The target is the pyocin activator protein PrtN from Acinetobacter.

Target sequence: MNHLNTIDYLFLQFRSIHIKLEDIRTVYYSHLCPEKMKEKARQQQLPFTCFRIDEGSQKGHFFVEIHELARAIDEIYLKNHQSFKSAVQKSTKPKE

Starting antibody Fv, with heavy (HC) and light (LC) chains each numbered sequentially: VH: EVKLVESGGGLVQPGGSLRLSCATSGFFLKYYDMAWVRQPPGKALEWLAFIRDEYYGGTTDYSASVKGRFTISRDNSQSILYLQMNTLRAEDSATYYCARVHTRHDALDYWGQGTLVTVSA VL: QVLMTQTPLSLPVSLGDQASISCRSSQSLLSSNGNTYLEWYLQKPGQSPKLLIYKASNRASGVPDRFSGSGSGTDFTLKISRVEAEDLGVYYCFQSLQMPHTFGGGTKLEIK

Predicted complex (target, then binder):
Amino acid sequence: MNHLNTIDYLFLQFRSIHIKLEDIRTVYYSHLCPEKMKEKARQQQLPFTCFRIDEGSQKGHFFVEIHELARAIDEIYLKNHQSFKSAVQKSTKPKE
Amino acid sequence: EVKLVESGGGLVQPGGSLRLSCATSGFFLKYYDMAWVRQPPGKALEWLAFIRDEYYGGTTDYSASVKGRFTISRDNSQSILYLQMNTLRAEDSATYYCARVHTRHDALDYWGQGTLVTVSA
Amino acid sequence: QVLMTQTPLSLPVSLGDQASISCRSSQSLLSSNGNTYLEWYLQKPGQSPKLLIYKASNRASGVPDRFSGSGSGTDFTLKISRVEAEDLGVYYCFQSLQMPHTFGGGTKLEIK
Repeated sequence: MNHLNTIDYLFLQFRSIHIKLEDIRTVYYSHLCPEKMKEKARQQQLPFTCFRIDEGSQKGHFFVEIHELARAIDEIYLKNHQSFKSAVQKSTKPKE
Repeated sequence: EVKLVESGGGLVQPGGSLRLSCATSGFFLKYYDMAWVRQPPGKALEWLAFIRDEYYGGTTDYSASVKGRFTISRDNSQSILYLQMNTLRAEDSATYYCARVHTRHDALDYWGQGTLVTVSA
Repeated sequence: QVLMTQTPLSLPVSLGDQASISCRSSQSLLSSNGNTYLEWYLQKPGQSPKLLIYKASNRASGVPDRFSGSGSGTDFTLKISRVEAEDLGVYYCFQSLQMPHTFGGGTKLEIK
């Protein structure tokens, strides 16, 4: 049986290897308006690299490589999962 | 937290072989370029080998001093980076470090503690 | 391969002094993408190297602002505005533009 990885699921969802930042915003950052999202991209405040195909345009769309998005999502999950395991281990004590 | 731990160093005779391991945790190895760097006792750092993440082809590069004798490889499922060292020479005696390449800064942002390799007759 | 030349080899200072370390590359480190692939690392006694500066002038996370990198093309400088005891060790420049990547020979920062 084939196992789909994060990149495969993202491709099924976004149907592109270079994903528009606005499409990412609507799925994962819906609490931010488009202008705030673009500001974070310009200031490199997102956990993935954003780029414009039209490098000279301040109004061109930002894109993210699917590999970069996959890494960011997996690492966010990993960080939260380790914090959860640590909390659970502290709350469970073996009986003597 | 990101952690790199080298192992497999030790004493070996000239002409011998040794395989170093770098256990990684706190990140997914498959997404990162990785490097090996060595330092002979009391001497400068020397870059040795580089392996690109598999999404960008998984290609490798080596310094001239080790090309053809050393092989960098990795097992992404086990989160282990390797350095196979063949035809060892006295000048290969050093502390060997593995290091991670930051995906956005392109710099060696995390290093292991190092493992000592001594090549002597 | 790109040769990296550091000066001085040893830099004795008093605490609180400014220190300046030079690095020269045999070829330009400026990429067509506009980035300059010059890094600075500090190796404190008995420790592994740590990243200080990437892309010539950007401080890595957690690096104090008394460290600054500058330069372009082939000539680069690392400055420490007020040396503290924790800054002692060997500083290396490193180019990551061309394979094989190469380190400089190191500069030992030590107290007089």

All structures and binding effects described here come from computation, and none has been measured.

## Trial 1: HC 28 and 56

Mutating HC Phe28 to Ile and HC Tyr56 to Lys puts the design ahead of the start in the prediction. In CDR-H1, Ile28 keeps the packing against target Asp74 and Glu75, gives up Leu78 and adds a backbone hydrogen bond to Glu75. In CDR-H2, Lys56 loses the tyrosine's hydrogen bond to target Glu65 and finds no lasting partner. HC Tyr31 also stops packing against target His67. The new backbone bond may help, but the mutations cannot be judged separately. Both are carried forward.

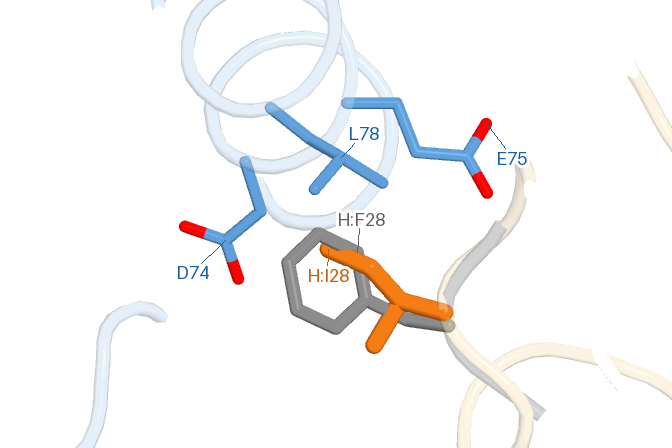
HC Phe28 to Ile beside target Asp74, Glu75 and Leu78, with the old side chain gray, the new one orange and the target blue. Here and below, any dashes link polar atoms that lie close in one sampled model; the discussion ignores those that don't recur across predictions.

## Trial 2: HC 32 and 104

With HC Tyr32 to Glu and HC Arg104 to Met, the design falls far behind the best design so far and has no reliable predicted pose. Tyr32 in CDR-H1 had packed against target Arg71 and Glu75, hydrogen bonding to the latter. Arg104 in CDR-H3 had bonded to the backbone of target Leu46 and lain against Pro47 and Phe48. Glutamate may repel Glu75, and methionine lacks arginine's side-chain donors, so either could be responsible. Neither is kept.

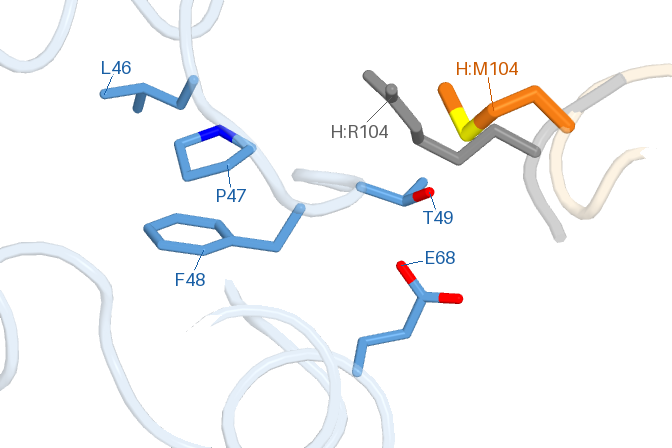
HC Arg104 to Met, with target Leu46, Pro47, Phe48, Thr49 and Glu68.

## Trial 3: HC 31

HC Tyr31 to Met is inferior by the score. This CDR-H1 tyrosine rests on Ala70, Arg71 and Asp74 of a target helix and hydrogen bonds to Asp74. The variant cannot be placed with confidence, so its contacts are unknown, but methionine offers neither a flat ring nor a hydroxyl. Tyr31 stays.

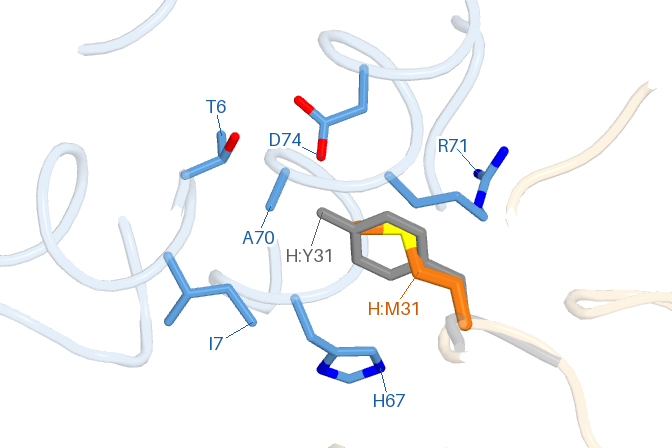
HC Tyr31 to Met, laid onto the earlier design's pose, with target Ala70, Arg71 and Asp74.

## Trial 4: HC 31 and 104

The pairing of HC Tyr31 to Trp with HC Arg104 to Ser comes out behind in the prediction, again with an uncertain pose. Tryptophan is aromatic but lacks the hydroxyl suited to target Asp74, while serine is probably too short to replace arginine's bond to the target Leu46 backbone. The loss cannot be assigned to either, and both are dropped.

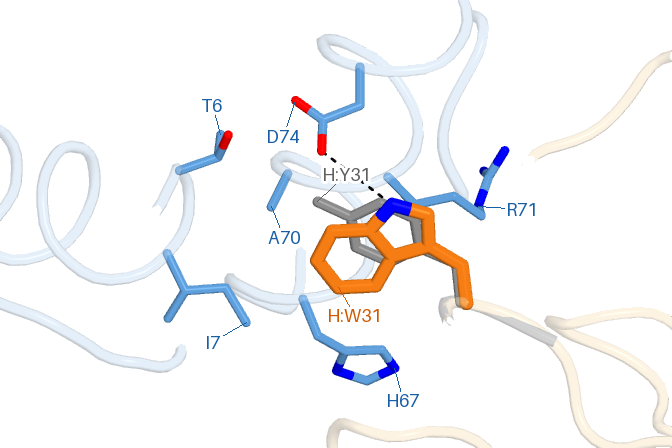
HC Tyr31 to Trp, with target His67, Ala70, Arg71 and Asp74.

## Trial 5: HC 58 and 103

HC Gly58 to Ser together with HC Thr103 to Phe is superior by the score. Position 58 in CDR-H2 has no stable target contact before or after. In CDR-H3, Phe103 packs against target Arg71 as threonine did, now with a ring that could favor the arginine's positive charge. Neighboring HC Arg104 trades its packing on target Phe48 for a hydrogen bond to that residue's backbone and no longer sits near the like charge of Arg71. Position 103 is the likelier contributor, though it is not isolated here. Both mutations are retained.

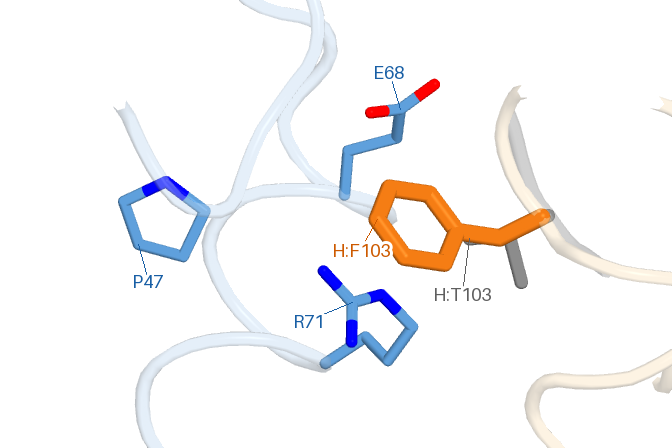
HC Thr103 to Phe, with target Pro47, Glu68 and Arg71.

## Trial 6: HC 31

Changing HC Tyr31 to Leu leaves the design far behind in the prediction, without a dependable pose. Leucine is hydrophobic but cannot hydrogen bond to target Asp74 or lay a ring against Ala70 and Arg71. As with methionine, nonpolar bulk alone appears insufficient, and tyrosine remains.

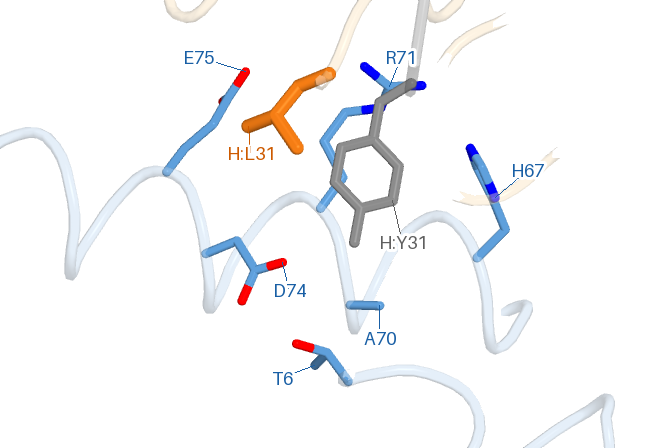
HC Tyr31 to Leu, with target Ala70, Arg71, Asp74 and Glu75.

## Trial 7: HC 103

HC Phe103 to Trp comes out ahead in the prediction. Phenylalanine packed only against target Arg71, whereas tryptophan also reaches Glu68 on the same helix and Pro47 and Phe48 in a target loop. The larger ring system seems to bridge helix and loop, and it becomes part of the best design so far.

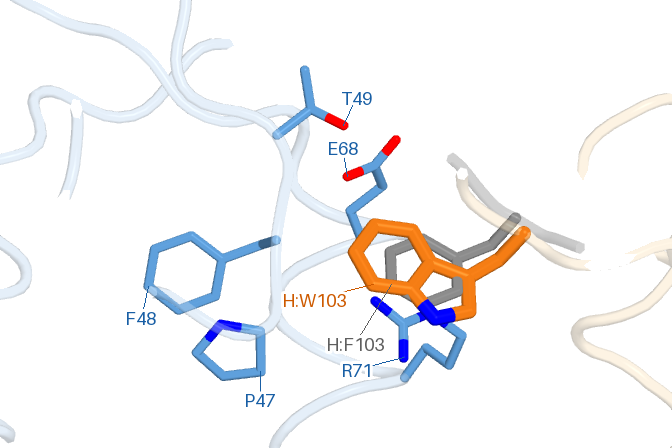
HC Phe103 to Trp, with target Pro47, Phe48, Glu68 and Arg71.

## Trial 8: HC 103

Mutating HC Trp103 to Tyr gives a design that is inferior by the score. Tyrosine holds on to target Pro47 and Arg71 but loses Phe48 and Glu68. A single ring apparently covers too little of this surface, even with a hydroxyl added, so Trp103 is kept.

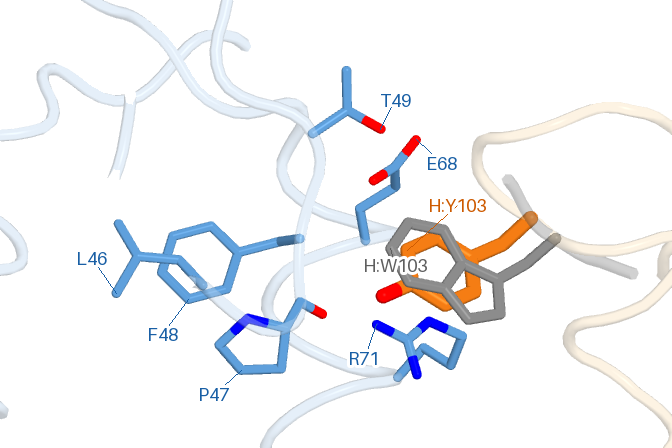
HC Trp103 to Tyr, with target Pro47, Phe48, Glu68 and Arg71.

## Trial 9: HC 53

With HC Asp53 to Leu, the design moves ahead in the prediction. This CDR-H2 aspartate hydrogen bonded to target His67 at the start but has no persistent contact in the best design so far. Leucine packs against His67, and nearby HC Tyr55 gains contact with target Ile66. Replacing an unpaired charge with a fitting nonpolar side chain plausibly explains the gain. Leu53 is carried forward.

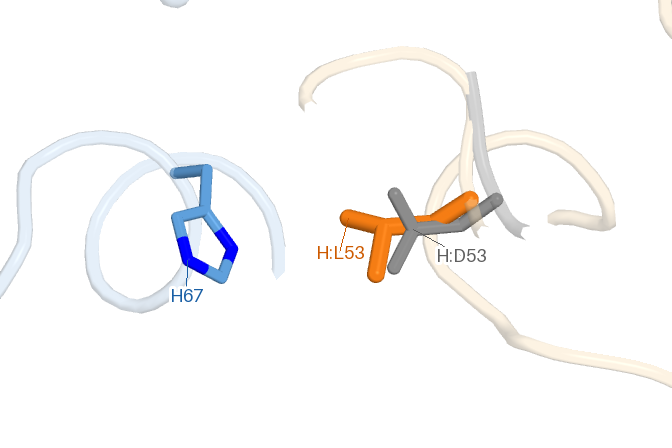
HC Asp53 to Leu beside target His67.

## Trial 10: HC 27

HC Phe27 to Tyr is about level with the best design so far by the score. Either ring at this CDR-H1 position only grazes target Glu75 and Leu78, and the added hydroxyl gains no bond to the target. The mutation is not adopted.

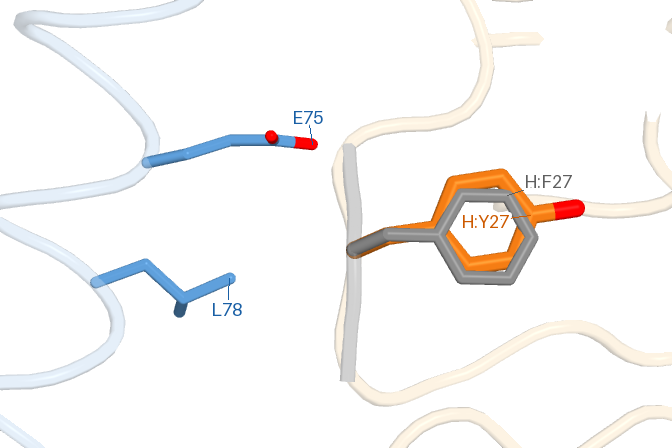
HC Phe27 to Tyr, with target Glu75 and Leu78.

## Trial 11: HC 53

The mutation of HC Leu53 to Phe comes out behind in the prediction. Both side chains pack against target His67, so the contacts do not explain the difference. The larger, rigid ring may simply fit less well, and Leu53 stays.

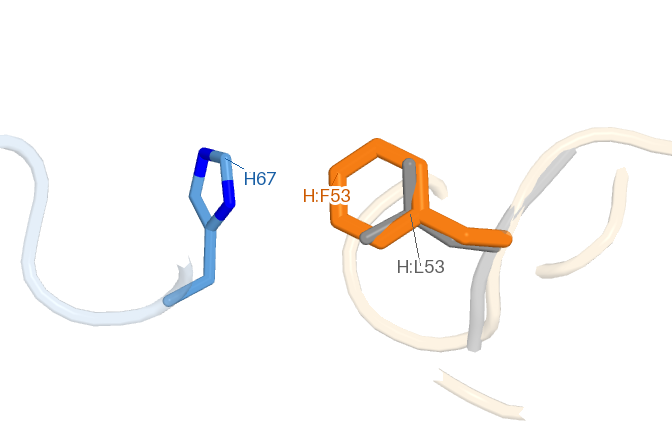
HC Leu53 to Phe beside target His67.

## Trial 12: HC 31 and 56

Combining HC Tyr31 to Leu with HC Lys56 to Thr is far inferior by the score and yields no trustworthy pose. Lys56 had only brushed target His67, whereas Tyr31 supplied helix packing and the bond to target Asp74. Leu31 alone caused a large drop in trial 6, so it probably suffices here, leaving the effect of Thr56 unknown. Both are discarded.

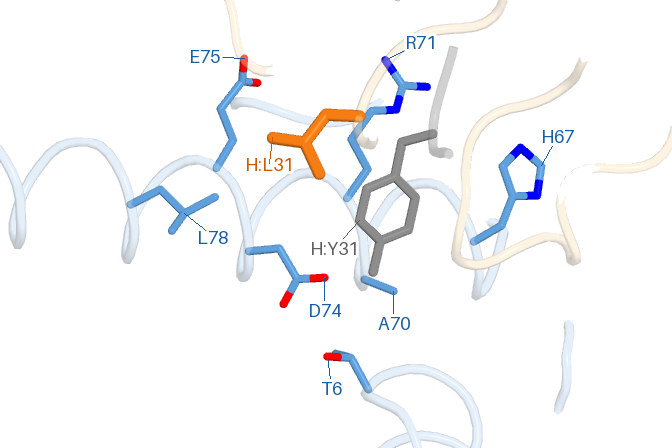
HC Tyr31 to Leu, with target His67, Ala70, Arg71 and Asp74.

## Trial 13: HC 55

HC Tyr55 to Leu puts the design far behind in the prediction. The CDR-H2 tyrosine packs against target Ile7, Ile66 and His67, while leucine keeps Ile7 and His67 but misses Ile66. The drop is large for so modest a change in contacts, suggesting that the ring's reach and shape matter on this largely hydrophobic patch. Tyr55 is retained.

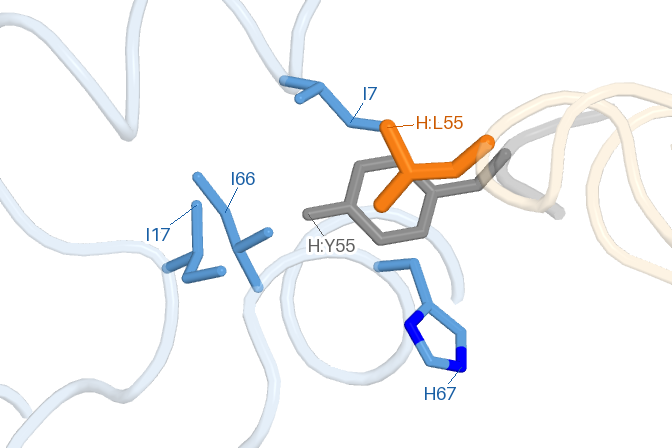
HC Tyr55 to Leu, with target Ile7, Ile17, Ile66 and His67.

## Trial 14: HC 28 and 103

A design with HC Ile28 to Phe and HC Trp103 to Pro is inferior by the score. Phe28 packs against the same target residues as isoleucine, by now Asp74, Glu75 and Leu78, but lacks the backbone bond to Glu75. Pro103 keeps only target Arg71. HC Arg104 leaves target Gln44 and the Leu46 backbone to lie against Pro47 and Phe48, near the like charge of Arg71. Either mutation could contribute, and neither is kept.

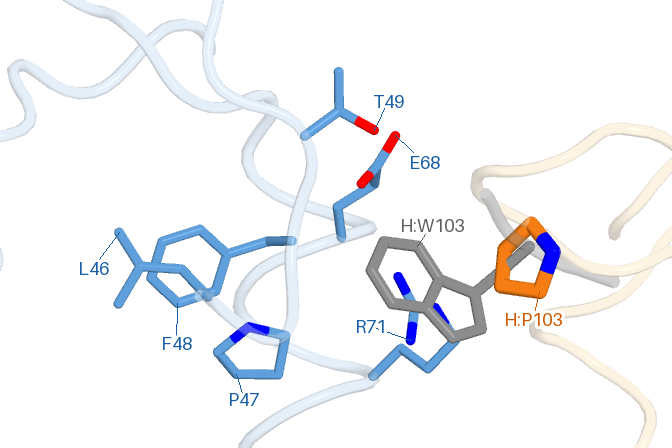
HC Trp103 to Pro, with target Pro47, Phe48, Glu68 and Arg71.

## Trial 15: HC 28 and 103

When HC Ile28 to Phe accompanies HC Trp103 to Asp, the design comes out far behind in the prediction. Phe28 again lacks the backbone bond to target Glu75. Asp103 forms a salt bridge with target Arg71 but abandons Pro47, Phe48 and Glu68, and HC Arg104 again shifts from Gln44 toward Arg71. Since trial 14 also carried Phe28, aspartate appears poorer than proline despite its salt bridge, perhaps because target Glu68 is nearby. Both mutations are rejected.

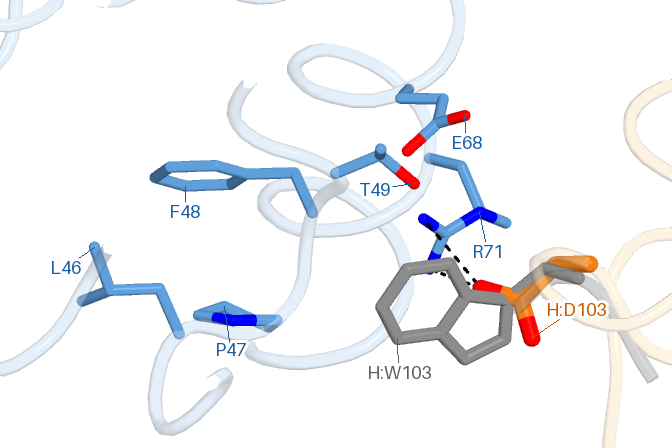
HC Trp103 to Asp, with target Pro47, Phe48, Glu68 and Arg71.

## Trial 16: HC 56 and 103

HC Lys56 to Gln plus HC Trp103 to Val is far inferior by the score. Gln56 loses lysine's faint contact with target His67, and Val103 packs against target Arg71 alone. HC Arg104 exchanges target Gln44 and the Leu46 backbone bond for Thr49, ending up close to Arg71. Losing the large ring is the more likely cause, although Gln56 is not tested alone. Neither is carried forward.

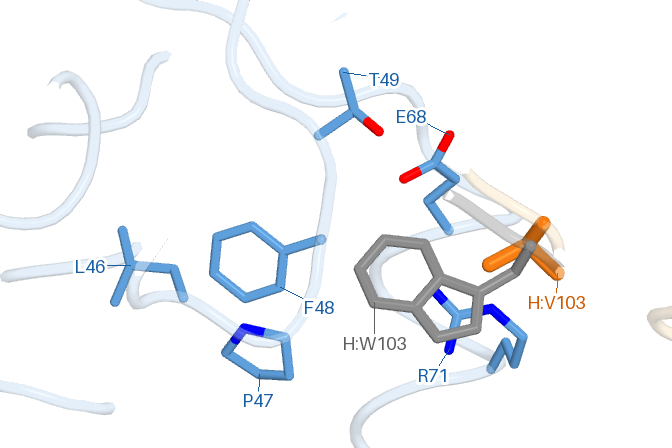
HC Trp103 to Val, with target Pro47, Phe48, Glu68 and Arg71.

## Trial 17: HC 103 and 104

Mutating HC Trp103 to Phe and HC Arg104 to Phe leaves the design far behind in the prediction. Phe103 retains target Pro47, Phe48 and Arg71 but not Glu68. Phe104 rests on target Thr49, without arginine's Gln44 contact or Leu46 backbone bond. Phe103 already trailed tryptophan in trial 7, and the lost bond may add to the cost. Both are dropped.

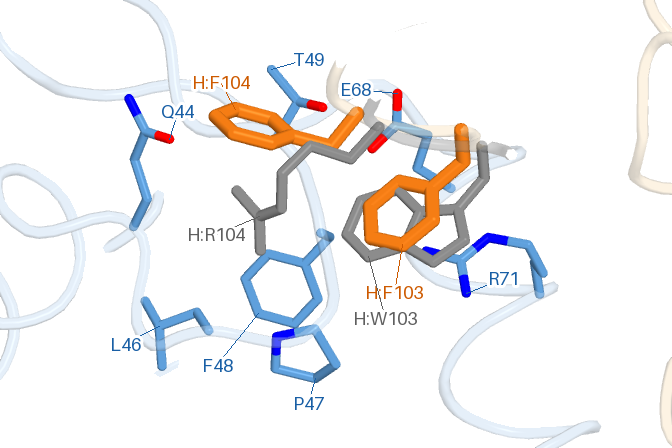
HC Trp103 to Phe and HC Arg104 to Phe, with target Gln44, Leu46, Pro47, Phe48, Thr49, Glu68 and Arg71.

## Final design

The best design overall comes from trial 9. It carries HC Phe28 to Ile, Asp53 to Leu, Tyr56 to Lys, Gly58 to Ser and Thr103 to Trp, with the LC unchanged. It is far ahead of the start in the prediction, and its interface is modelled with confidence.

Final sequence: VH: EVKLVESGGGLVQPGGSLRLSCATSGFILKYYDMAWVRQPPGKALEWLAFIRLEYKGSTTDYSASVKGRFTISRDNSQSILYLQMNTLRAEDSATYYCARVHWRHDALDYWGQGTLVTVSA VL: QVLMTQTPLSLPVSLGDQASISCRSSQSLLSSNGNTYLEWYLQKPGQSPKLLIYKASNRASGVPDRFSGSGSGTDFTLKISRVEAEDLGVYYCFQSLQMPHTFGGGTKLEIK

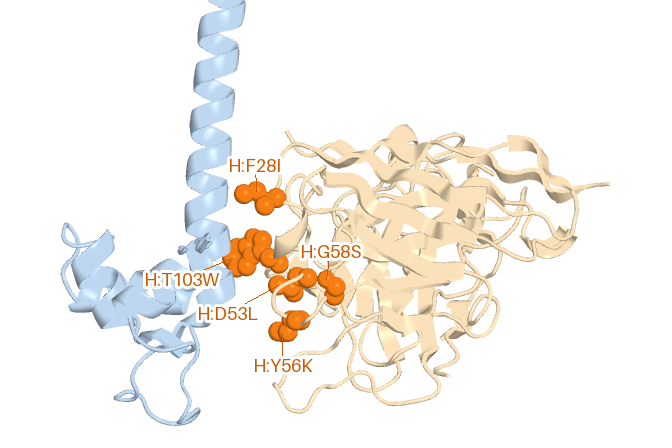
The whole final complex, with the target pale blue, the binder pale orange and side chains that differ from the start as orange spheres.

## What the predictions favor

The predictions favor HC loops that cover the target helix from Ile66 to Leu78 and reach the loop around Pro47. They prefer tryptophan at HC 103 to span helix and loop, tyrosine at HC 31 to pack and bond to target Asp74, tyrosine at HC 55 against target Ile7, Ile66 and His67, and a medium-sized aliphatic leucine at HC 53 against His67.

HC Ile28 and Tyr32 hydrogen bond to target Glu75, and HC Arg104 to the Leu46 backbone. These look worth keeping, although each was changed only alongside another mutation. HC 27, 56 and 58 have little direct contact.

The changes to avoid are smaller side chains at HC 103, even one offering a salt bridge, aliphatic replacements for HC Tyr31 or Tyr55, and phenylalanine at HC 53.